# Nanobody replacements against a Bacteroidota phosphotransferase

A leucine sits in a surface loop of the target, offering a hydrophobic side chain between a threonine and a serine. The target is a phosphotransferase enzyme family protein from Bacteroidota, possibly a single domain of it, and the binder is a nanobody. All structures and binding outcomes here are computed, not measured.

Target sequence: MKSIFPATYSTLCPIALSELIAEKYGLKNVQCKLLVRGVGDTYRVESEEDRFILRIYRSSHRSLDHIKEEVRLLQALKDAHVSVSYPITTLSGKPILKLEAIEGERYAVLFSFVKGRVIRVMNDNQFRALGNEM

Starting nanobody: QVQLQESGGGLVQPGGSLRLSCSASGSISSFLAVGWYRQALGKQRELVANIYRLGSTEYIDSVKGRFTISRDNAKNMVYLQMNSLKPEDTAVYFCNAISSVPGRPGEYDHYWGQGTQVTVSS

A model of the two together, with the target as the first chain:
Amino acid sequence: MKSIFPATYSTLCPIALSELIAEKYGLKNVQCKLLVRGVGDTYRVESEEDRFILRIYRSSHRSLDHIKEEVRLLQALKDAHVSVSYPITTLSGKPILKLEAIEGERYAVLFSFVKGRVIRVMNDNQFRALGNEM
Amino acid sequence: QVQLQESGGGLVQPGGSLRLSCSASGSISSFLAVGWYRQALGKQRELVANIYRLGSTEYIDSVKGRFTISRDNAKNMVYLQMNSLKPEDTAVYFCNAISSVPGRPGEYDHYWGQGTQVTVSS
């Protein structure tokens, strides 16, 4: 059996992501389509119930702690009635999924879809400034 | 409306085994997930294991390799095989079923049993 060449970054299979999202979030007839590749990969998620945005983070650019702070901030903005794409929890109550890719651990978050908006990735300075004001 | 009833708890020595059973009053195949949570004295209820409608399973790290969740959809039963038990596994174990809230993606209804005590003690 030939060994698998190591990778620093992989683009995850949309069909496999569709199956994962359907199961972990209890959604029907899920289709994931890649929209943007950048600091992280962004997919549009279509289902019978609704549309969502799925973000798959690069471990080299975002630590779990940074992702947790982003999730906390977006949830706080939602609770303050700001119109944002907010994180959706899994059936087990988790806002962040861990995936095992060929290059190692990756994290994913499913967000609500806000018509006419794109989920922005805040840089560290923007994130810290917003958090200090809260 | 669905009723869940656990059985199989008890007192066991460290390293021992128990098998928990959960009987449901209705079809478990219609739930998004069924599973087991536990609550130790003075602590919050925590997930132990889930089995999802399509068959995949989820375990917390502390029980991986020791516990196995399974189900029998025809009998509306959910099982938790607990091997190599440790004192830190002592808790009340609750059967759980999860359904969607119609029209509210990401919101879920939880149904709970009464709980069964598991005590691991020398």
């Amino acid at each position: 059996m030939k060994s698998i060449f190591p990778a620093t970054y992989s683009t995850l299979c949309p069909i496999a992501l569709s199956e994962l999202i359907a199961e972990k979030y209890g959604l029907k007839n899920v289709q994931c389509k890649l929209l943007v590749r950048g600091v992280g990969d962004t997919y549009r998620v279509e289902s019978e119930e609704d549309r969502f945005i799925l973000r798959i983070y690069r471990s080299s650019h975002r630590s779990l702690d940074h992702i947790k702070e982003e999730v906390r901030l977006l949830q706080a903005l939602k609770d303050a009635h700001v119109s944002v794409s907010y994180p959706i929890t899994t059936l087990s109550g988790k806002p962040i999924l861990k995936l095992e890719a060929i290059e190692g651990e990756r994290y994913a978050v499913l967000f609500s879809f806000v018509k006419g908006r794109v989920i922005r990735v805040m840089n560290d300075n923007q994130f810290r400034a917003l958090g200090n004001e809260m | 409306q669905v009723q869940l009833q656990e059985s199989g708890g008890g007192l066991v020595q460290p390293g021992g085994s128990l098998r928990l059973s959960c009987s449901a009053s209705g079809s478990i195949s219609s739930f998004l997930a069924v599973g087991w949570y536990r609550q130790a004295l003075g602590k919050q209820r925590e997930l132990v294991a889930n089995i999802y409608r399509l068959g995949s399973t989820e375990y917390i790290d502390s029980v991986k390799g020791r516990f196995t969740i399974s189900r029998d959809n025809a009998k509306n039963m959910v099982y938790l095989q607990m091997n190599s038990l440790k004192p830190e596994d002592t808790a009340v174990y609750f059967c759980n079923a999860i359904s969607s809230v119609p029209g509210r993606p990401g919101e879920y209804d939880h149904y709970w049993g009464q709980g069964t005590q598991v005590t691991v003690s020398s």

Numbering is sequential along each chain and follows no antibody scheme. The leucine is the target's Leu91, which initially meets binder Leu32, Tyr52, Ile98 and Tyr108. Each variant is built on, and compared with, the working design, the best so far.

## G55F

Binder Gly55, in CDR2, only grazes the target's helical Glu23. Phenylalanine is predicted to be harmless but is not kept. The ring finds no lasting partner, which may explain its lack of effect.

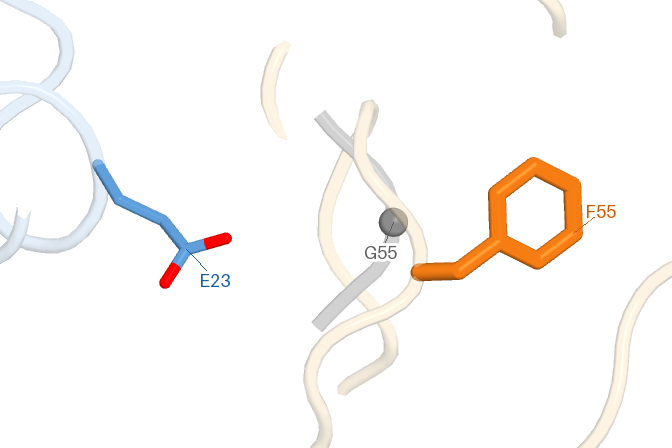
G55F beside target Glu23, with old side chains gray, new ones orange and target residues blue. These views use one predicted model apiece and draw its polar contacts as dashes; the text follows the consensus of the predictions, so the two can differ.

## A33I/G55K

Binder Ala33, in CDR1, brushes target Leu91, as Gly55 does Glu23. The paired replacement is predicted to impair binding severely. No reliable pose emerges, and the effects of the two larger side chains cannot be separated.

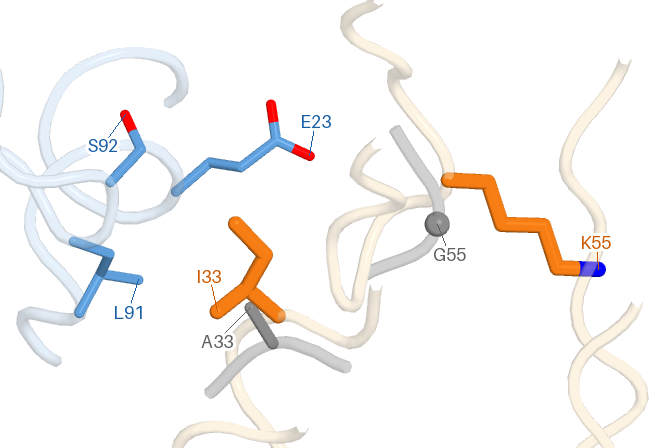
A33I/G55K with target Glu23, Leu91 and Ser92.

## Y52L

Binder Tyr52, in CDR2, lies against target Glu23, Lys24 and Leu91. The leucine variant ranks higher and becomes the working design. Leucine keeps the same partners, while binder Leu54 reaches Glu23 and binder Glu58 moves its salt bridge from target Lys94 to Lys24. The smaller side chain may let CDR2 settle against the helix.

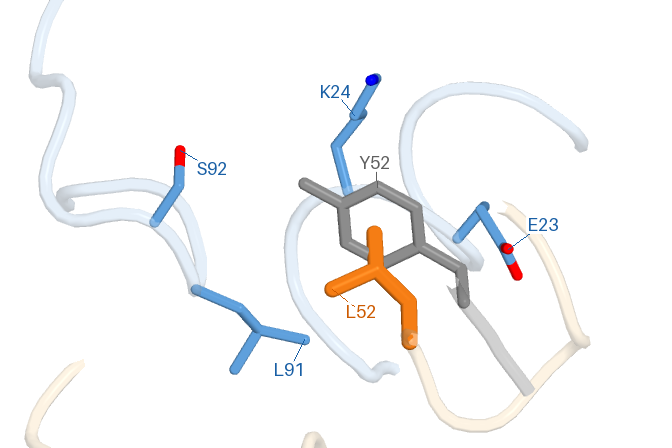
Y52L with target Glu23, Lys24, Leu91 and Ser92.

## S56Q

Binder Ser56, in CDR2, hydrogen-bonds to target Glu23 through both backbone and side chain. Glutamine is predicted to be harmful. The backbone bond survives, but the longer side chain merely rests on the glutamate, suggesting that serine's short hydroxyl is better placed for the carboxylate.

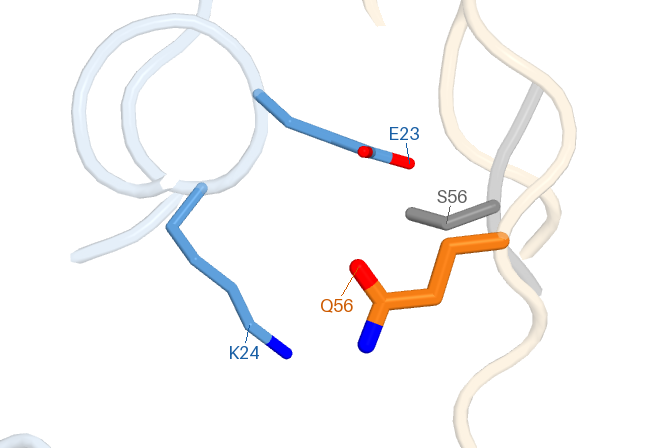
S56Q with target Glu23 and Lys24.

## E58Y

Binder Glu58, also in CDR2, pairs with the charge of target Lys24. With tyrosine, the design ranks far lower. The ring lies on target Ser92 and Lys94 and hydrogen-bonds to the latter, while binder Asn50 bonds to Ser92 and the Leu91 backbone. These gains apparently cannot make up for the lost salt bridge.

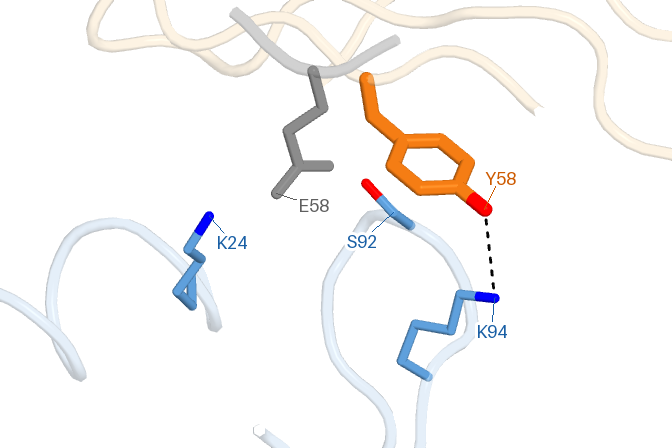
E58Y with target Lys24, Ser92 and Lys94.

## L52F

Binder Leu52 contacts target Glu23, Lys24 and Leu91. Phenylalanine is predicted to impair binding. It touches the same residues, but binder Tyr108 loses its hydrogen bond to the target's Thr89 backbone. Since tyrosine also trails leucine, an aromatic ring is probably too bulky here.

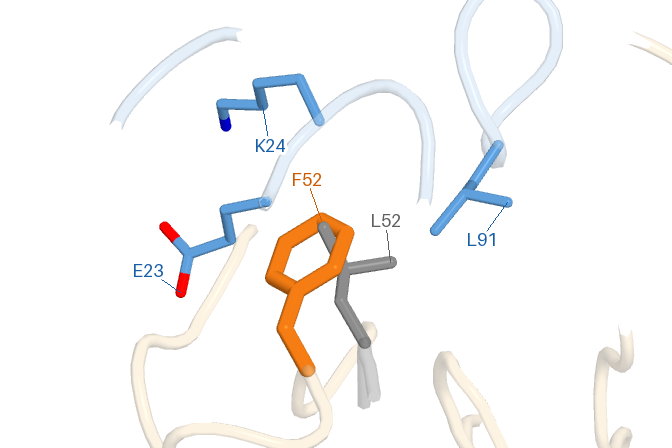
Binder L52F with target Glu23, Lys24 and Leu91.

## G55P

Binder Gly55 has only a marginal contact with target Glu23. The proline variant ranks lower. Proline makes no stable contact, and neighboring Ser56 loses its backbone bond to Glu23. As phenylalanine was tolerated earlier, the likely cause is proline's constrained backbone rather than its size.

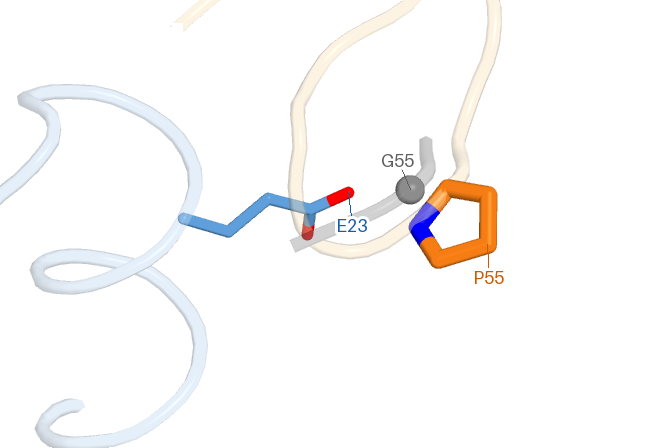
G55P beside target Glu23.

## E58P

Binder Glu58 supplies the salt bridge to target Lys24. Proline is predicted to be very harmful, and the complex cannot be modelled with confidence. It removes the charge, as tyrosine did, and may also distort the backbone.

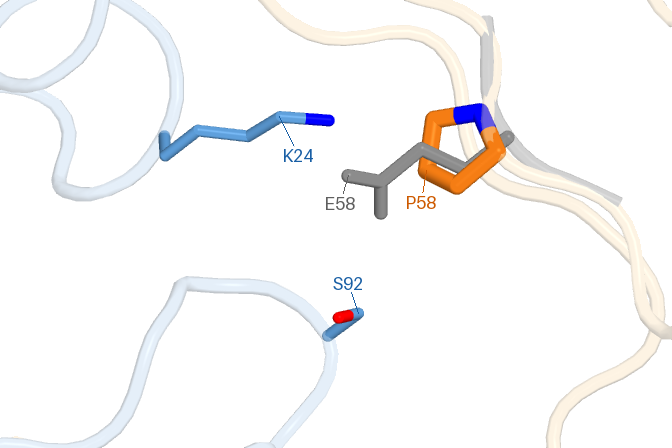
E58P laid onto the earlier design's pose, with target Lys24 and Ser92.

## L32D

Binder Leu32, in CDR1, rests on target Gly26 and Leu91. Aspartate is predicted to improve binding and is carried forward. It retains both contacts, although binder Leu52 loses touch with Leu91. In CDR3, Ser100 now hydrogen-bonds to the backbone of target Gly26, and the backbones of Gly103 and Gly106 bond to target Glu49 and Thr89, respectively. The benefit may therefore be indirect, with a smaller, polar residue letting CDR3 seat itself better.

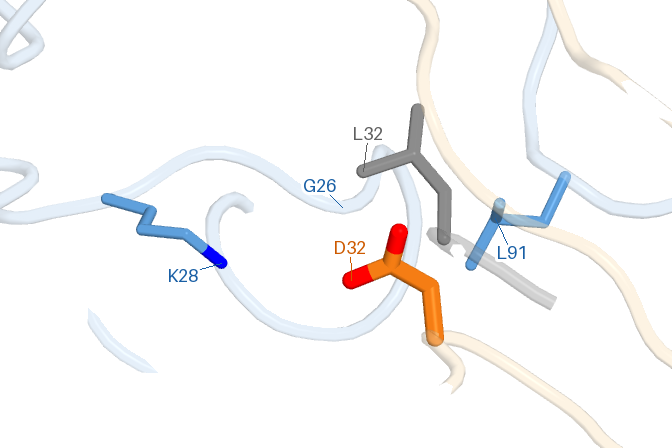
L32D with target Gly26, Lys28 and Leu91.

## A33M

Binder Ala33 sits at the edge of target Leu91. Methionine drops the design far down the ranking. It reaches both Leu91 and Ser92, but binder Gly55 loses a backbone bond to target Glu23. Extra bulk may push the partners apart, a reading also consistent with A33I/G55K.

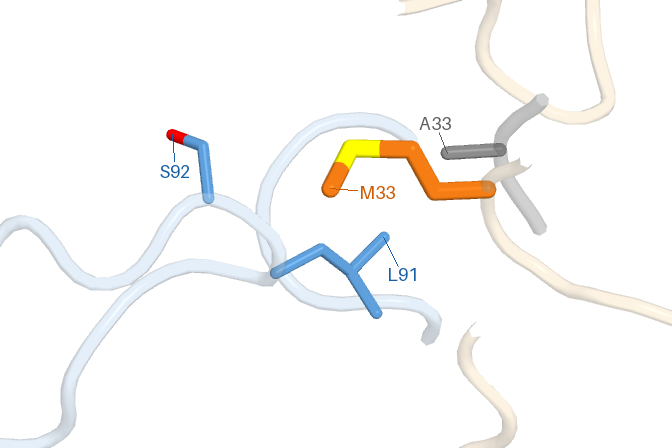
A33M with target Leu91 and Ser92.

## P105F

Binder Pro105, in CDR3, nestles against target Asp50 and Phe52. A large loss of binding is predicted for phenylalanine. The ring spreads over target Leu27, Glu49, Phe52 and Ile88, while the binder's Asp32, Gly103 and Tyr108 lose contacts with Gly26, Glu49 and Thr89, respectively. Compact, rigid proline probably maintains the loop shape these contacts need.

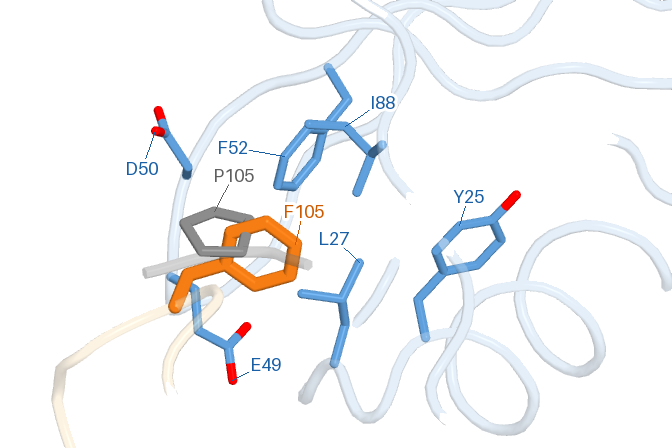
P105F with target Tyr25, Leu27, Glu49, Asp50, Phe52 and Ile88.

## D32N

Binder Asp32 touches target Gly26 and Leu91. Asparagine ranks about level, so aspartate stays. Only the Leu91 contact remains, and the tie suggests that small size or polarity matters more here than negative charge.

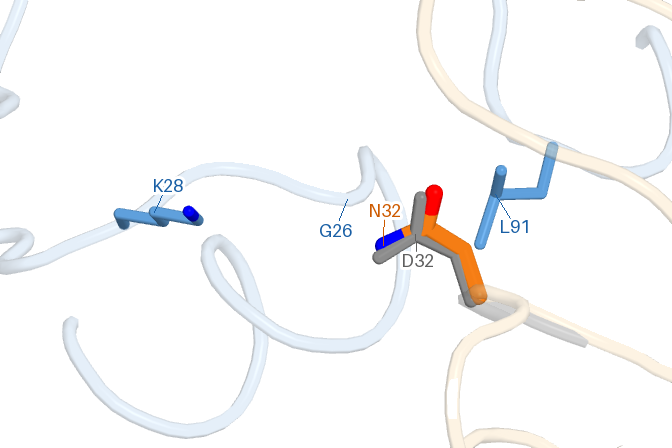
D32N with target Gly26, Lys28 and Leu91.

## I98Q/S100A

In CDR3, binder Ile98 leans on target Leu91, and Ser100 hydrogen-bonds to the target's Gly26 backbone. Together the replacements are predicted to be helpful, and both enter the working design. Gln98 keeps the packing and adds a bond to the Leu91 backbone, while Ala100 simply rests on Gly26. Binder Ala33 closes on Leu91, and framework Leu47 and CDR2 Asn50 engage target Ser92, though Tyr108 stops packing against Thr89. A closer fit around this target loop is a plausible reason, but neither replacement can be credited alone.

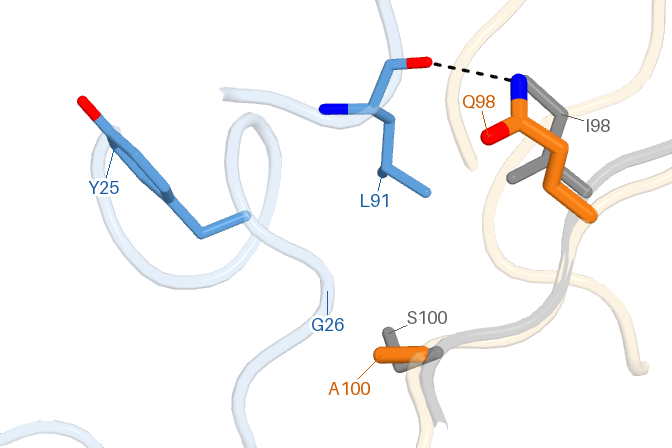
I98Q/S100A with target Tyr25, Gly26 and Leu91.

## S56H/G106Y

Binder Ser56 hydrogen-bonds to target Glu23, and the Gly106 backbone to target Thr89. This variant ranks much lower and yields no dependable pose. Either ring could disrupt a close polar contact, and their contributions remain unresolved.

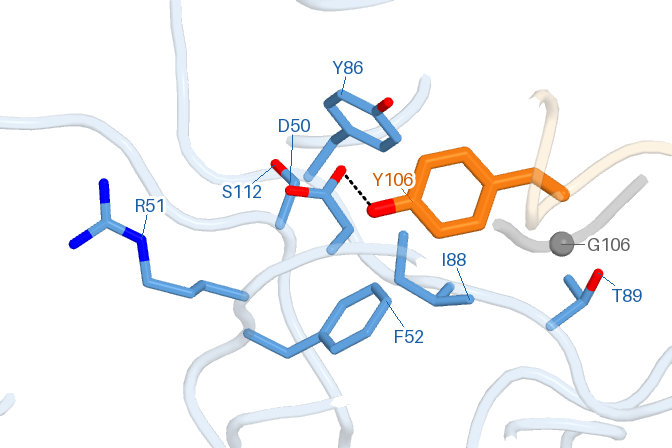
G106Y with target Asp50, Arg51, Phe52, Tyr86, Ile88, Thr89 and Ser112.

## L54R

Binder Leu54, in CDR2, packs against target Glu23 and bonds to it through the backbone. Arginine leaves predicted binding essentially unchanged and is not adopted. It makes the same contacts without forming a salt bridge, so side-chain identity seems secondary here.

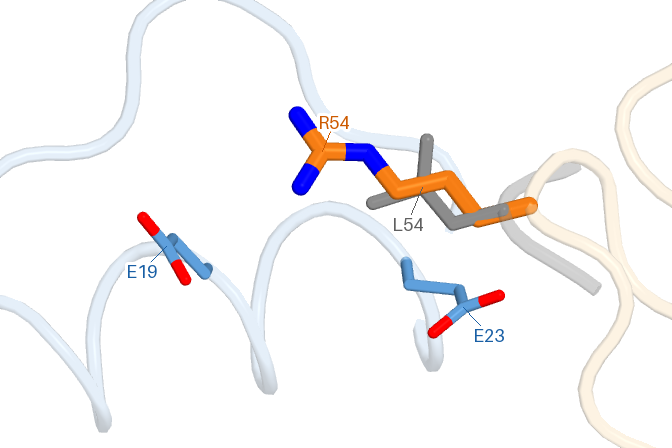
L54R with target Glu19 and Glu23.

## L54R/D109N

The replacement of Leu54, beside target Glu23, is joined by one at binder Asp109, a CDR3 residue with no persistent target contact. The pair is predicted to be harmless, and the working design stands. Arg54 again holds Glu23, and Asn109 stays off the interface, which probably explains the tie.

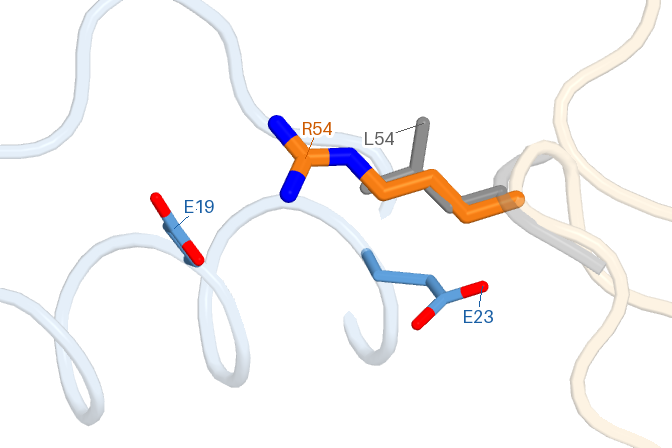
L54R from the L54R/D109N variant, with target Glu19 and Glu23.

## L54R/S99N

Binder Leu54 contacts target Glu23, whereas Ser99, in CDR3, has no regular partner on the target. This variant ranks alongside the working design and is not retained. Arg54 keeps its contacts, and Asn99 gains none. Binder Tyr108 regains its packing on target Thr89 while Gly55 and Ser56 lose backbone bonds to Glu23, shifts that may offset each other.

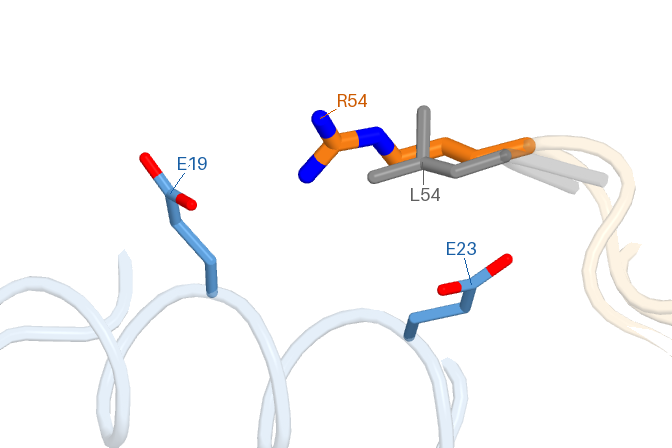
L54R from the L54R/S99N variant, with target Glu19 and Glu23.

## What the target wants from a binder

The best design overall carries L32D/Y52L/I98Q/S100A. It ranks far above the start, with a confidently predicted interface.

Final nanobody: QVQLQESGGGLVQPGGSLRLSCSASGSISSFDAVGWYRQALGKQRELVANILRLGSTEYIDSVKGRFTISRDNAKNMVYLQMNSLKPEDTAVYFCNAQSAVPGRPGEYDHYWGQGTQVTVSS

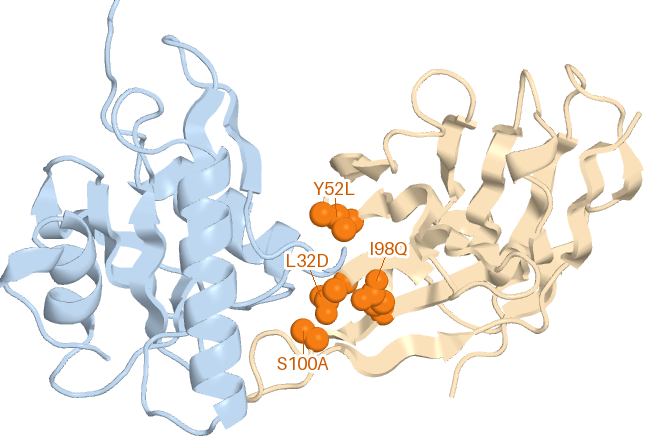
The final complex, target pale blue and binder pale orange, with side chains that differ from the start as orange spheres.

The predictions favor enclosing target Leu91 with binder Asp32, Ala33, Leu52, Gln98 and Tyr108, while the last two hydrogen-bond to its backbone. Position 32 is best small and polar, 33 small, and 52 aliphatic. Gln98 and Ala100 are supported only as a pair.

At the target's helix, they favor a short hydroxyl at binder position 56 and backbone bonds from positions 54 to 56 for Glu23, with glutamate at 58 for Lys24. In CDR3, they favor Pro105 against target Asp50, Phe52 and Ile88, in a loop whose Gly103 and Gly106 bond to Glu49 and Thr89.

The replacements to avoid, by these predictions, add bulk at binder positions 33, 52, 56 or 105, put proline at 55, or remove Glu58. Additional contacts do not guarantee better predicted binding when they cost an existing hydrogen bond or salt bridge.